Fitting a nanobody to a DUF924 domain-containing protein

How do you cover a helical surface where greasy side chains lie right beside amides and carboxylates? A binder has to bury the hydrocarbon while leaving the polar groups with either water or a partner. That was the problem posed by our target, a DUF924 domain-containing protein.

The target sequence was: MAAYEDARADKMEQWKQQPESALALAILFDQFPRNMFRGSPRSFESDGLARDVAAQALDHDFDRQLSPEQRQFFYLPFMHSENLNDQKRCVDLYEKLGDEFASDFARQHHDIIERFGRFPHRNQVLGRDTTLEEAEFLKDHAGF

The starting nanobody was: EVQLVESGGGLVQAGGSLRLSCVASGITIGDLILAWYRQPPGNERDWVATIVNEKVLYADSVKGRFTVSRDNAKNTLYLQMNSLEPEDTATYYCWDIQRDIWGQGTLVTVSS

Here is the predicted structure of the unmutated complex.
């Protein structure tokens, strides 16, 4: 807990300067809250930080210096965003990777944000009222 | 199929050292993104270190005292823990981030 909170306090600029440490930091912000705070709004609290690290890493082509399997963890922060432009970026990144399964998964996330502007699966955890249209969607879409 | 098994935990005096092992089976460890986490008694898991290729990122609380290494020939990830403090008492887990697979954990107790 303390280690994660220290990272959120933004003393991590030097970690962003190398591909491996930037990747480790992006994973810490994107994956750790989802694993540790499952069922809580805290699951998503560092998503913005993860996107910032990933965006900076991509600006320096750090993903090209990692294996295809590793570089996908720079792309996941965009897949988790409720911002449509981030979703479009994510689809483009995965399509360039050439993995059709991953690309299809990215497109599914994009389509949800394009349709609803948010992930309806998060509504209950985030205390957001679910619309009738979202409720119909959720009957056939249990989440990711 | 794919498993991670931690070992090397035990009771140690404050100031002491201990080396934990995480042995993988069903996968080759050499190119994985791996992490050590720990869960203090009665608390949630917390991050210790993450290894990507040959680089290791450490939590501030363990930096300089803990060292992560990997031995591809033995398919094993190590956590060398030096200058142990009672606050390091926890069950230590290794985690294959890419497959979301955790080991069963190994208990480290640091007595004052």
């Amino acid at each position: 807990m303390a280690a994660y909170e220290d990272a959120r306090a933004d003393k991590m600029e030097q970690w962003k300067q190398q591909p491996e440490s930037a990747l480790a930091l992006a994973i810490l912000f994107d994956q750790f809250p989802r694993n540790m705070f499952r069922g809580s709004p805290r699951s998503f609290e560092s998503d913005g930080l993860a996107r910032d690290v990933a965006a900076q890493a991509l600006d320096h082509d750090f993903d090209r210096q990692l294996s295809p399997e590793q570089r996908q963890f720079f792309y996941l922060p965009f897949m988790h965003s409720e911002n449509l432009n981030d979703q479009k970026r994510c689809v483009d990144l995965y399509e360039k990777l050439g993995d059709e399964f991953a690309s299809d998964f990215a497109r599914q996330h994009h389509d949800i944000i394009e349709r609803f502007g948010r992930f309806p699966h998060r509504n209950q955890v985030l205390g957001r009222d679910t619309t009738l249209e979202e409720a119909e969607f959720l009957k056939d879409h249990a989440g990711f | 199929e794919v498993q991670l098994v931690e070992s090397g935990g035990g009771l140690v005096q404050a100031g002491g050292s201990l080396r934990l092992s995480c042995v993988a089976s069903g996968i080759t460890i050499g190119d994985l993104i791996l992490a050590w986490y720990r869960q203090p008694p009665g608390n949630e898991r917390d991050w210790v270190a993450t290894i990507v290729n040959e680089k290791v990122l450490y939590a501030d609380s363990v930096k300089g005292r803990f060292t992560v290494s990997r031995d591809n020939a033995k398919n094993t990830l190590y956590l060398q823990m030096n200058s142990l403090e009672p606050e390091d008492t926890a069950t230590y887990y290794c985690w294959d981030i890419q497959r979301d697979i955790w080991g069963q954990g190994t208990l480290v107790t640091v007595s004052s």

All structures and binding effects here were model predictions, and experiments might show something different. Numbering runs sequentially along each chain, rather than by an antibody scheme. I will always mark the target's residues as such; the others belong to the nanobody. Each mutant was built on the best design so far and compared with it.

The first mutant modeled was V52A/L57R, and it appeared to impair binding severely. In CDR2, V52 had rested against target E20, and L57 against target W15, S21 and A24. Afterward, the nanobody could not be placed reliably. Shrinking one hydrophobic side chain and charging another could both have hurt.

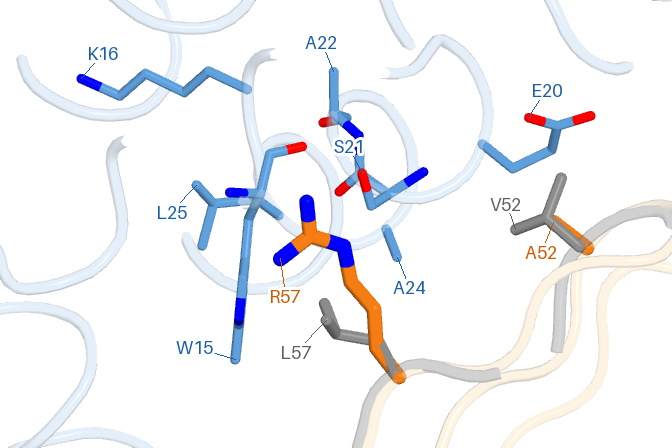
V52A/L57R is overlaid on the earlier pose near target W15, E20, S21 and A24, with old side chains gray, new ones orange and target residues blue. Here and below, any dashes link polar atoms that lie close in one sampled model; a bond that most other predictions lack is treated as absent in the text.

The short version for N53K/K55E was likely worse binding. These CDR2 positions lost their hydrogen bonds, from N53 to target Q70 and from K55 to target Q18. Both new side chains touched target E20, and K53 bonded to the backbone of target Q65. That apparently did not compensate, perhaps because E55 put one acid beside another.

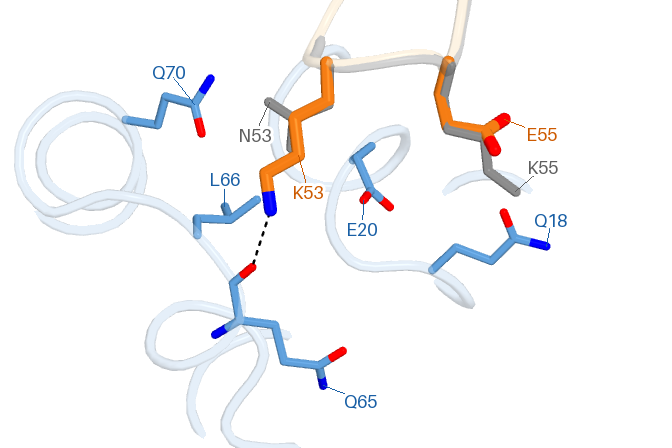
N53K/K55E is shown with target Q18, E20, Q65 and Q70.

V52R/Y58R was weighed against the best design so far, and its predicted binding was judged far worse. V52 had met target E20, while Y58, also in CDR2, only grazed target W15. No dependable complex emerged. Arginine may have been too bulky for position 52, although the paired mutation left the blame uncertain.

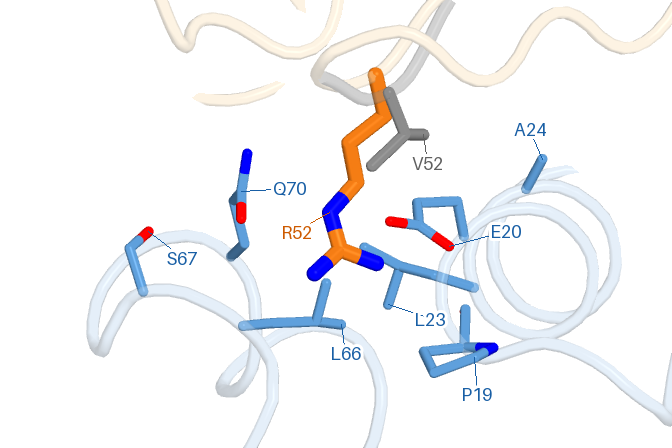
V52R is overlaid on the earlier pose near target E20, L23, A24 and Q70.

Next came I97K, whose predicted binding was much weaker than that of the best design so far. In CDR3, I97 had lain against target I27 and F73, and with lysine the binding geometry became uncertain. A charged amine would probably lose water there and find nothing to pair with.

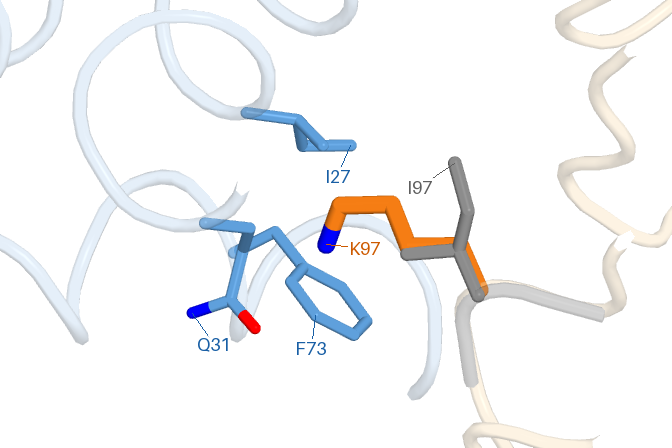
I97K is overlaid on the earlier pose beside target I27, Q31 and F73.

The prediction for V52K read as strongly affinity-reducing. You might have expected a salt bridge, since valine had touched target E20, but no convincing arrangement was found. This single mutation suggested that a compact fit mattered more than an opposite charge.

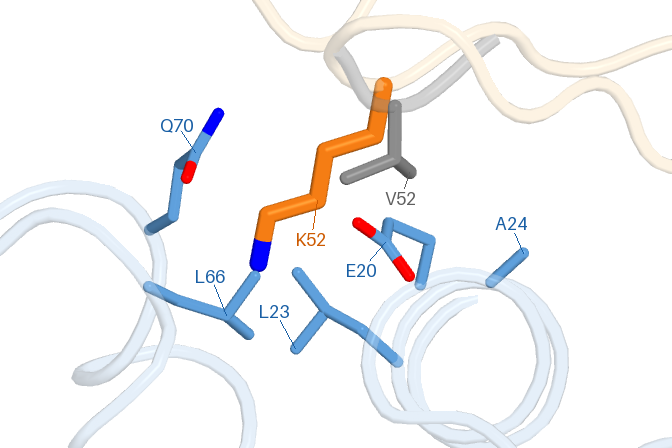
V52K is overlaid on the earlier pose near target E20, L23 and A24.

When G30S was modeled, it appeared to leave binding unaffected. Neither glycine nor serine at this CDR1 position kept any lasting contact with the target, so the hydroxyl presumably had little to offer. The starting design stayed in place.

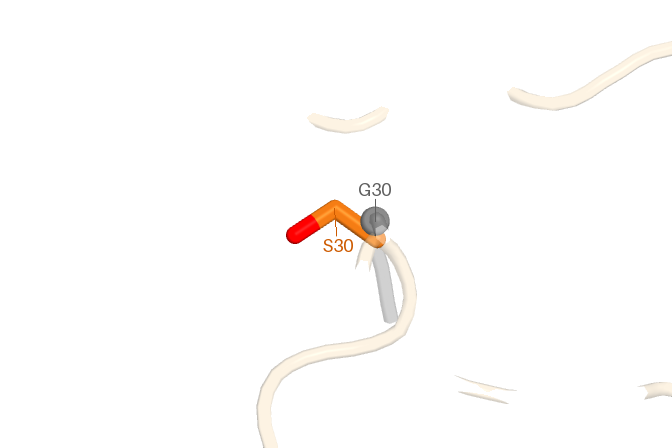
G30S is shown with no target residue near enough to draw.

For I97P, the short answer was likely better binding. Proline kept isoleucine's contacts with target I27 and F73. Elsewhere, the backbone of D31 gained a hydrogen bond to target Q70, and W95 settled against target I27. The compact ring may have shaped CDR3 so that its neighbors fitted more closely. I97P was carried forward.

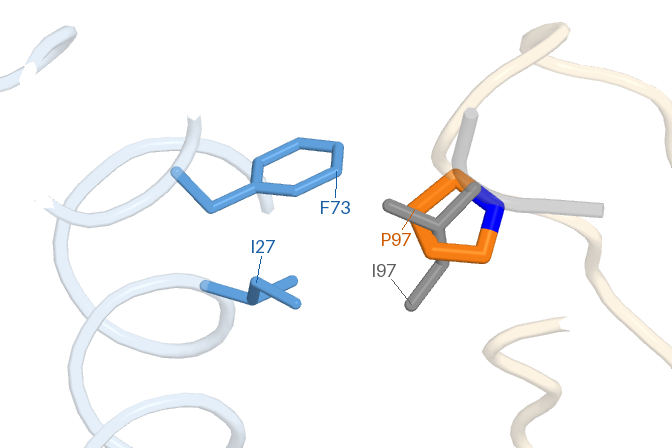
I97P is shown beside target I27 and F73.

P97L was compared with that new best design, and its computed binding was far worse. Leucine still touched target I27 and F73, but W95 traded its contact with target I27 for one with target N35. Being hydrophobic was evidently not enough; the effect on W95 seemed to matter too.

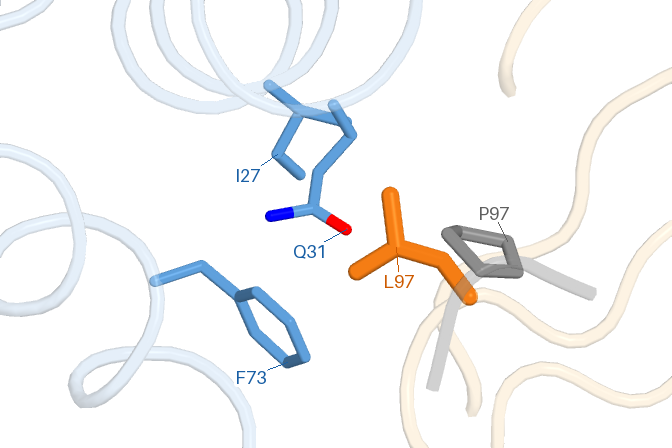
P97L is shown with target I27, Q31 and F73.

Then W95S was assessed, and its predicted binding was weaker than that of the best design so far. The CDR3 tryptophan had covered target I27 and Q31, whereas serine held no persistent contact. A new hydrogen bond from D31 to target S67 apparently could not replace that broad aromatic surface.

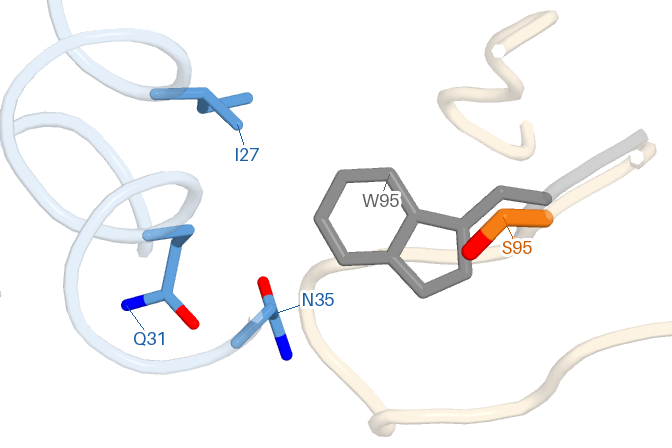
W95S is shown with target I27, Q31 and N35.

V52T/L57H came out as sharply affinity-reducing in the prediction. V52 had been nestled among target E20, L23 and A24, with L57 against target W15 and A24. The mutant had no trustworthy placement. Both mutations added polarity to a largely nonpolar patch, a plausible cause that could not be pinned on either alone.

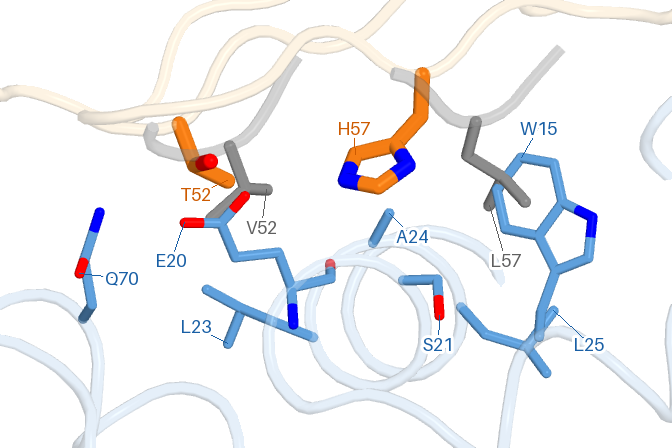
V52T/L57H is shown with target W15, E20, L23 and A24.

Modeling V52E suggested that it impaired binding severely. Valine's contacts with target E20, L23 and A24 gave way to an unresolved binding mode. Repulsion from target E20 may have contributed, but lysine had fared badly too, so the simpler inference was that long, charged side chains did not suit this spot.

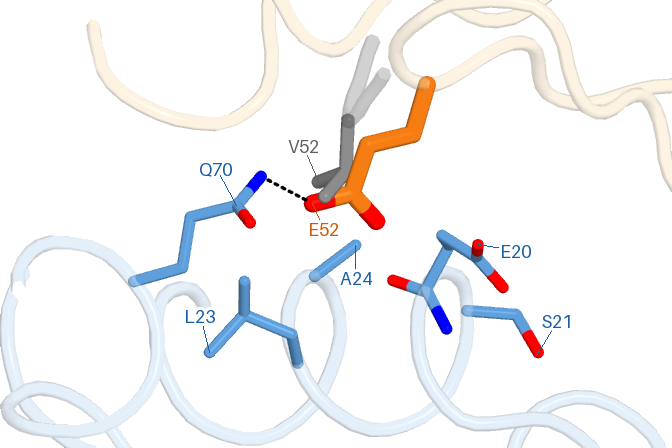
V52E is shown among target E20, S21, L23 and A24.

In brief, V56T/P97I meant likely much worse binding. Position 56 in CDR2 made no stable contact before or after. The restored isoleucine still met target I27 and F73, but W95 again left target I27 for target N35. That echoed the leucine mutant, though an indirect cost from V56T remained possible.

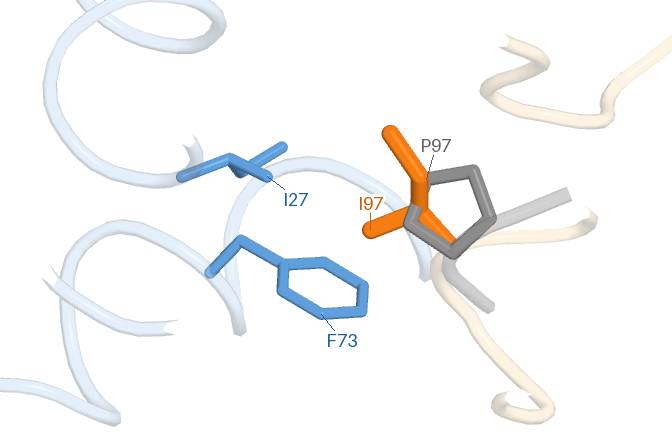
P97I is shown next to target I27 and F73.

Q98L was set against the best design so far, and its predicted binding was judged about equivalent. In CDR3, leucine preserved glutamine's contact with target F73 and added one with target E69. Hydrocarbon beside an acidic residue may have been worth little, and the mutation was not kept.

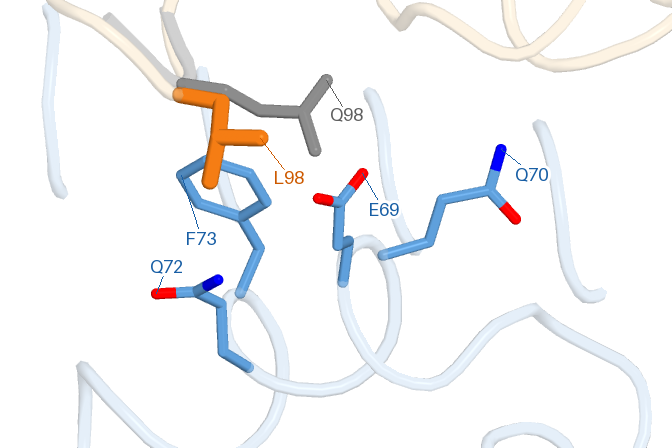
Q98L is shown with target E69, Q70 and F73.

With D100N, computed binding was on par with that of the best design so far. Both aspartate and asparagine at this CDR3 position hydrogen-bonded to target N35, suggesting that the interaction did not need a charge. D100 stayed.

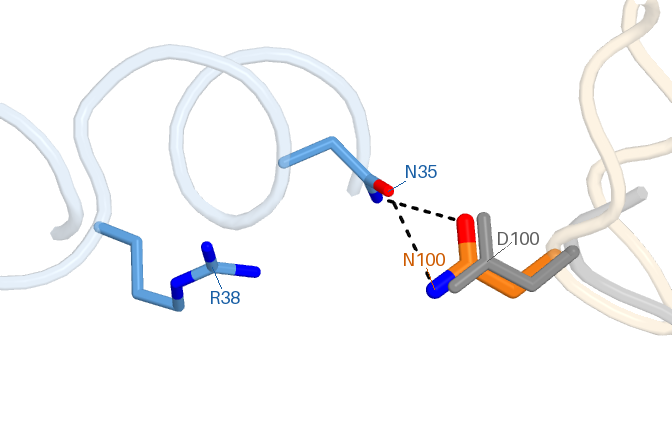
D100N is shown beside target N35 and R38.

The predicted verdict on I33Y was heavily affinity-reducing. In CDR1, I33 had fitted among target L23, I27, Q70 and F73. With tyrosine, the model could not settle on a complex, probably because the rigid ring needed more room than those neighbors allowed.

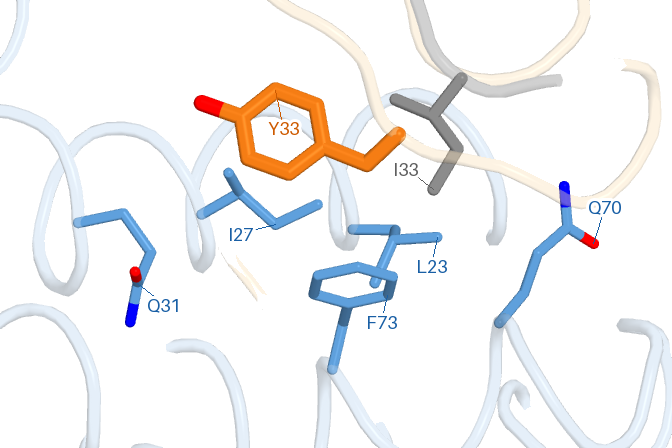
I33Y is shown among target L23, I27, Q70 and F73.

L32R/I33V was modeled next, and it appeared to enhance binding. Neither leucine nor arginine at position 32 consistently touched the target. V33 kept only target I27 from isoleucine's former partners, and Q98 lost target F73. These thinner contacts did not explain the gain. Valine may have eased crowding, or arginine may have suited an exposed position, but neither was tested alone. Both mutations were carried forward.

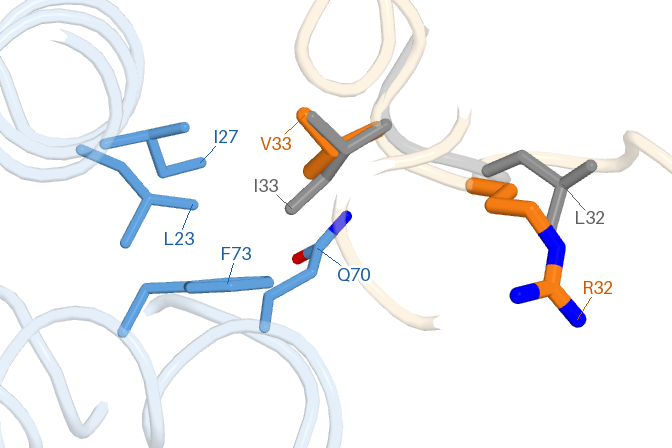
L32R/I33V is shown with target L23, I27, Q70 and F73.

The upshot for D31E/P97I was likely worse binding. E31 preserved the CDR1 backbone hydrogen bond to target Q70, and I97 still touched target I27 and F73. V33, L57 and Q98 picked up target Q70, S21 and F73, respectively. However, W95 lost target I27, and framework W102 lost both its packing and its hydrogen bond with target N35. Removing proline was the likelier cause, since W95 had lost that same contact whenever proline was replaced, although D31E was never isolated.

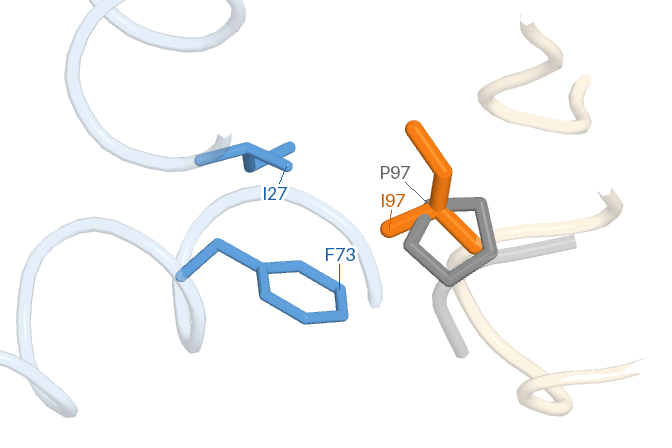
P97I is shown against target I27 and F73.

The best design overall therefore carried L32R/I33V/I97P, and its predicted binding was far better than that of the starting nanobody.

Its sequence was: EVQLVESGGGLVQAGGSLRLSCVASGITIGDRVLAWYRQPPGNERDWVATIVNEKVLYADSVKGRFTVSRDNAKNTLYLQMNSLEPEDTATYYCWDPQRDIWGQGTLVTVSS

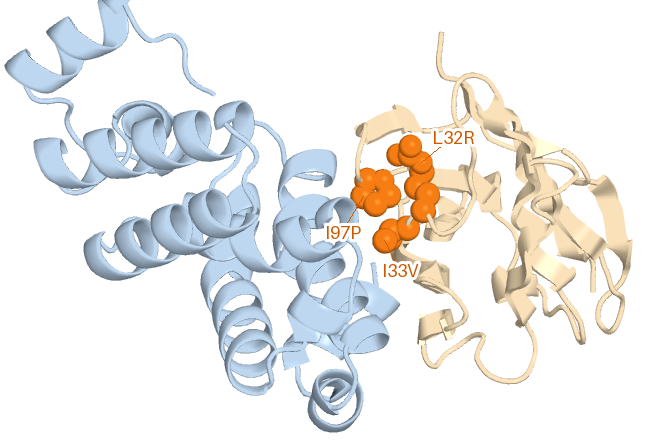
The whole final complex is shown with the target pale blue, the nanobody pale orange and the side chains that differ from the start as orange spheres.

So what did this target want? Around target I27 and F73, the predictions favored proline at 97, tryptophan at 95 and a small branched side chain at 33, with valine doing best in the company of R32. Along target W15, E20, L23 and A24, they favored keeping the aliphatic V52 and L57, while N53 and K55 supplied hydrogen bonds to target Q70 and Q18. The framework also carried part of the modeled interface, though it was never varied: W47 lay on target W15 and L28, Y37 met target F32, and D46 bonded to the target's N-terminal backbone.

Positions 30, 98 and 100 each tolerated the one alternative tried. What the predictions argued against was a charge at 52, a large ring at 33, serine in place of W95, or a longer side chain in place of P97. They favored closely fitting nonpolar residues in the center, with hydrogen bonds around the edge.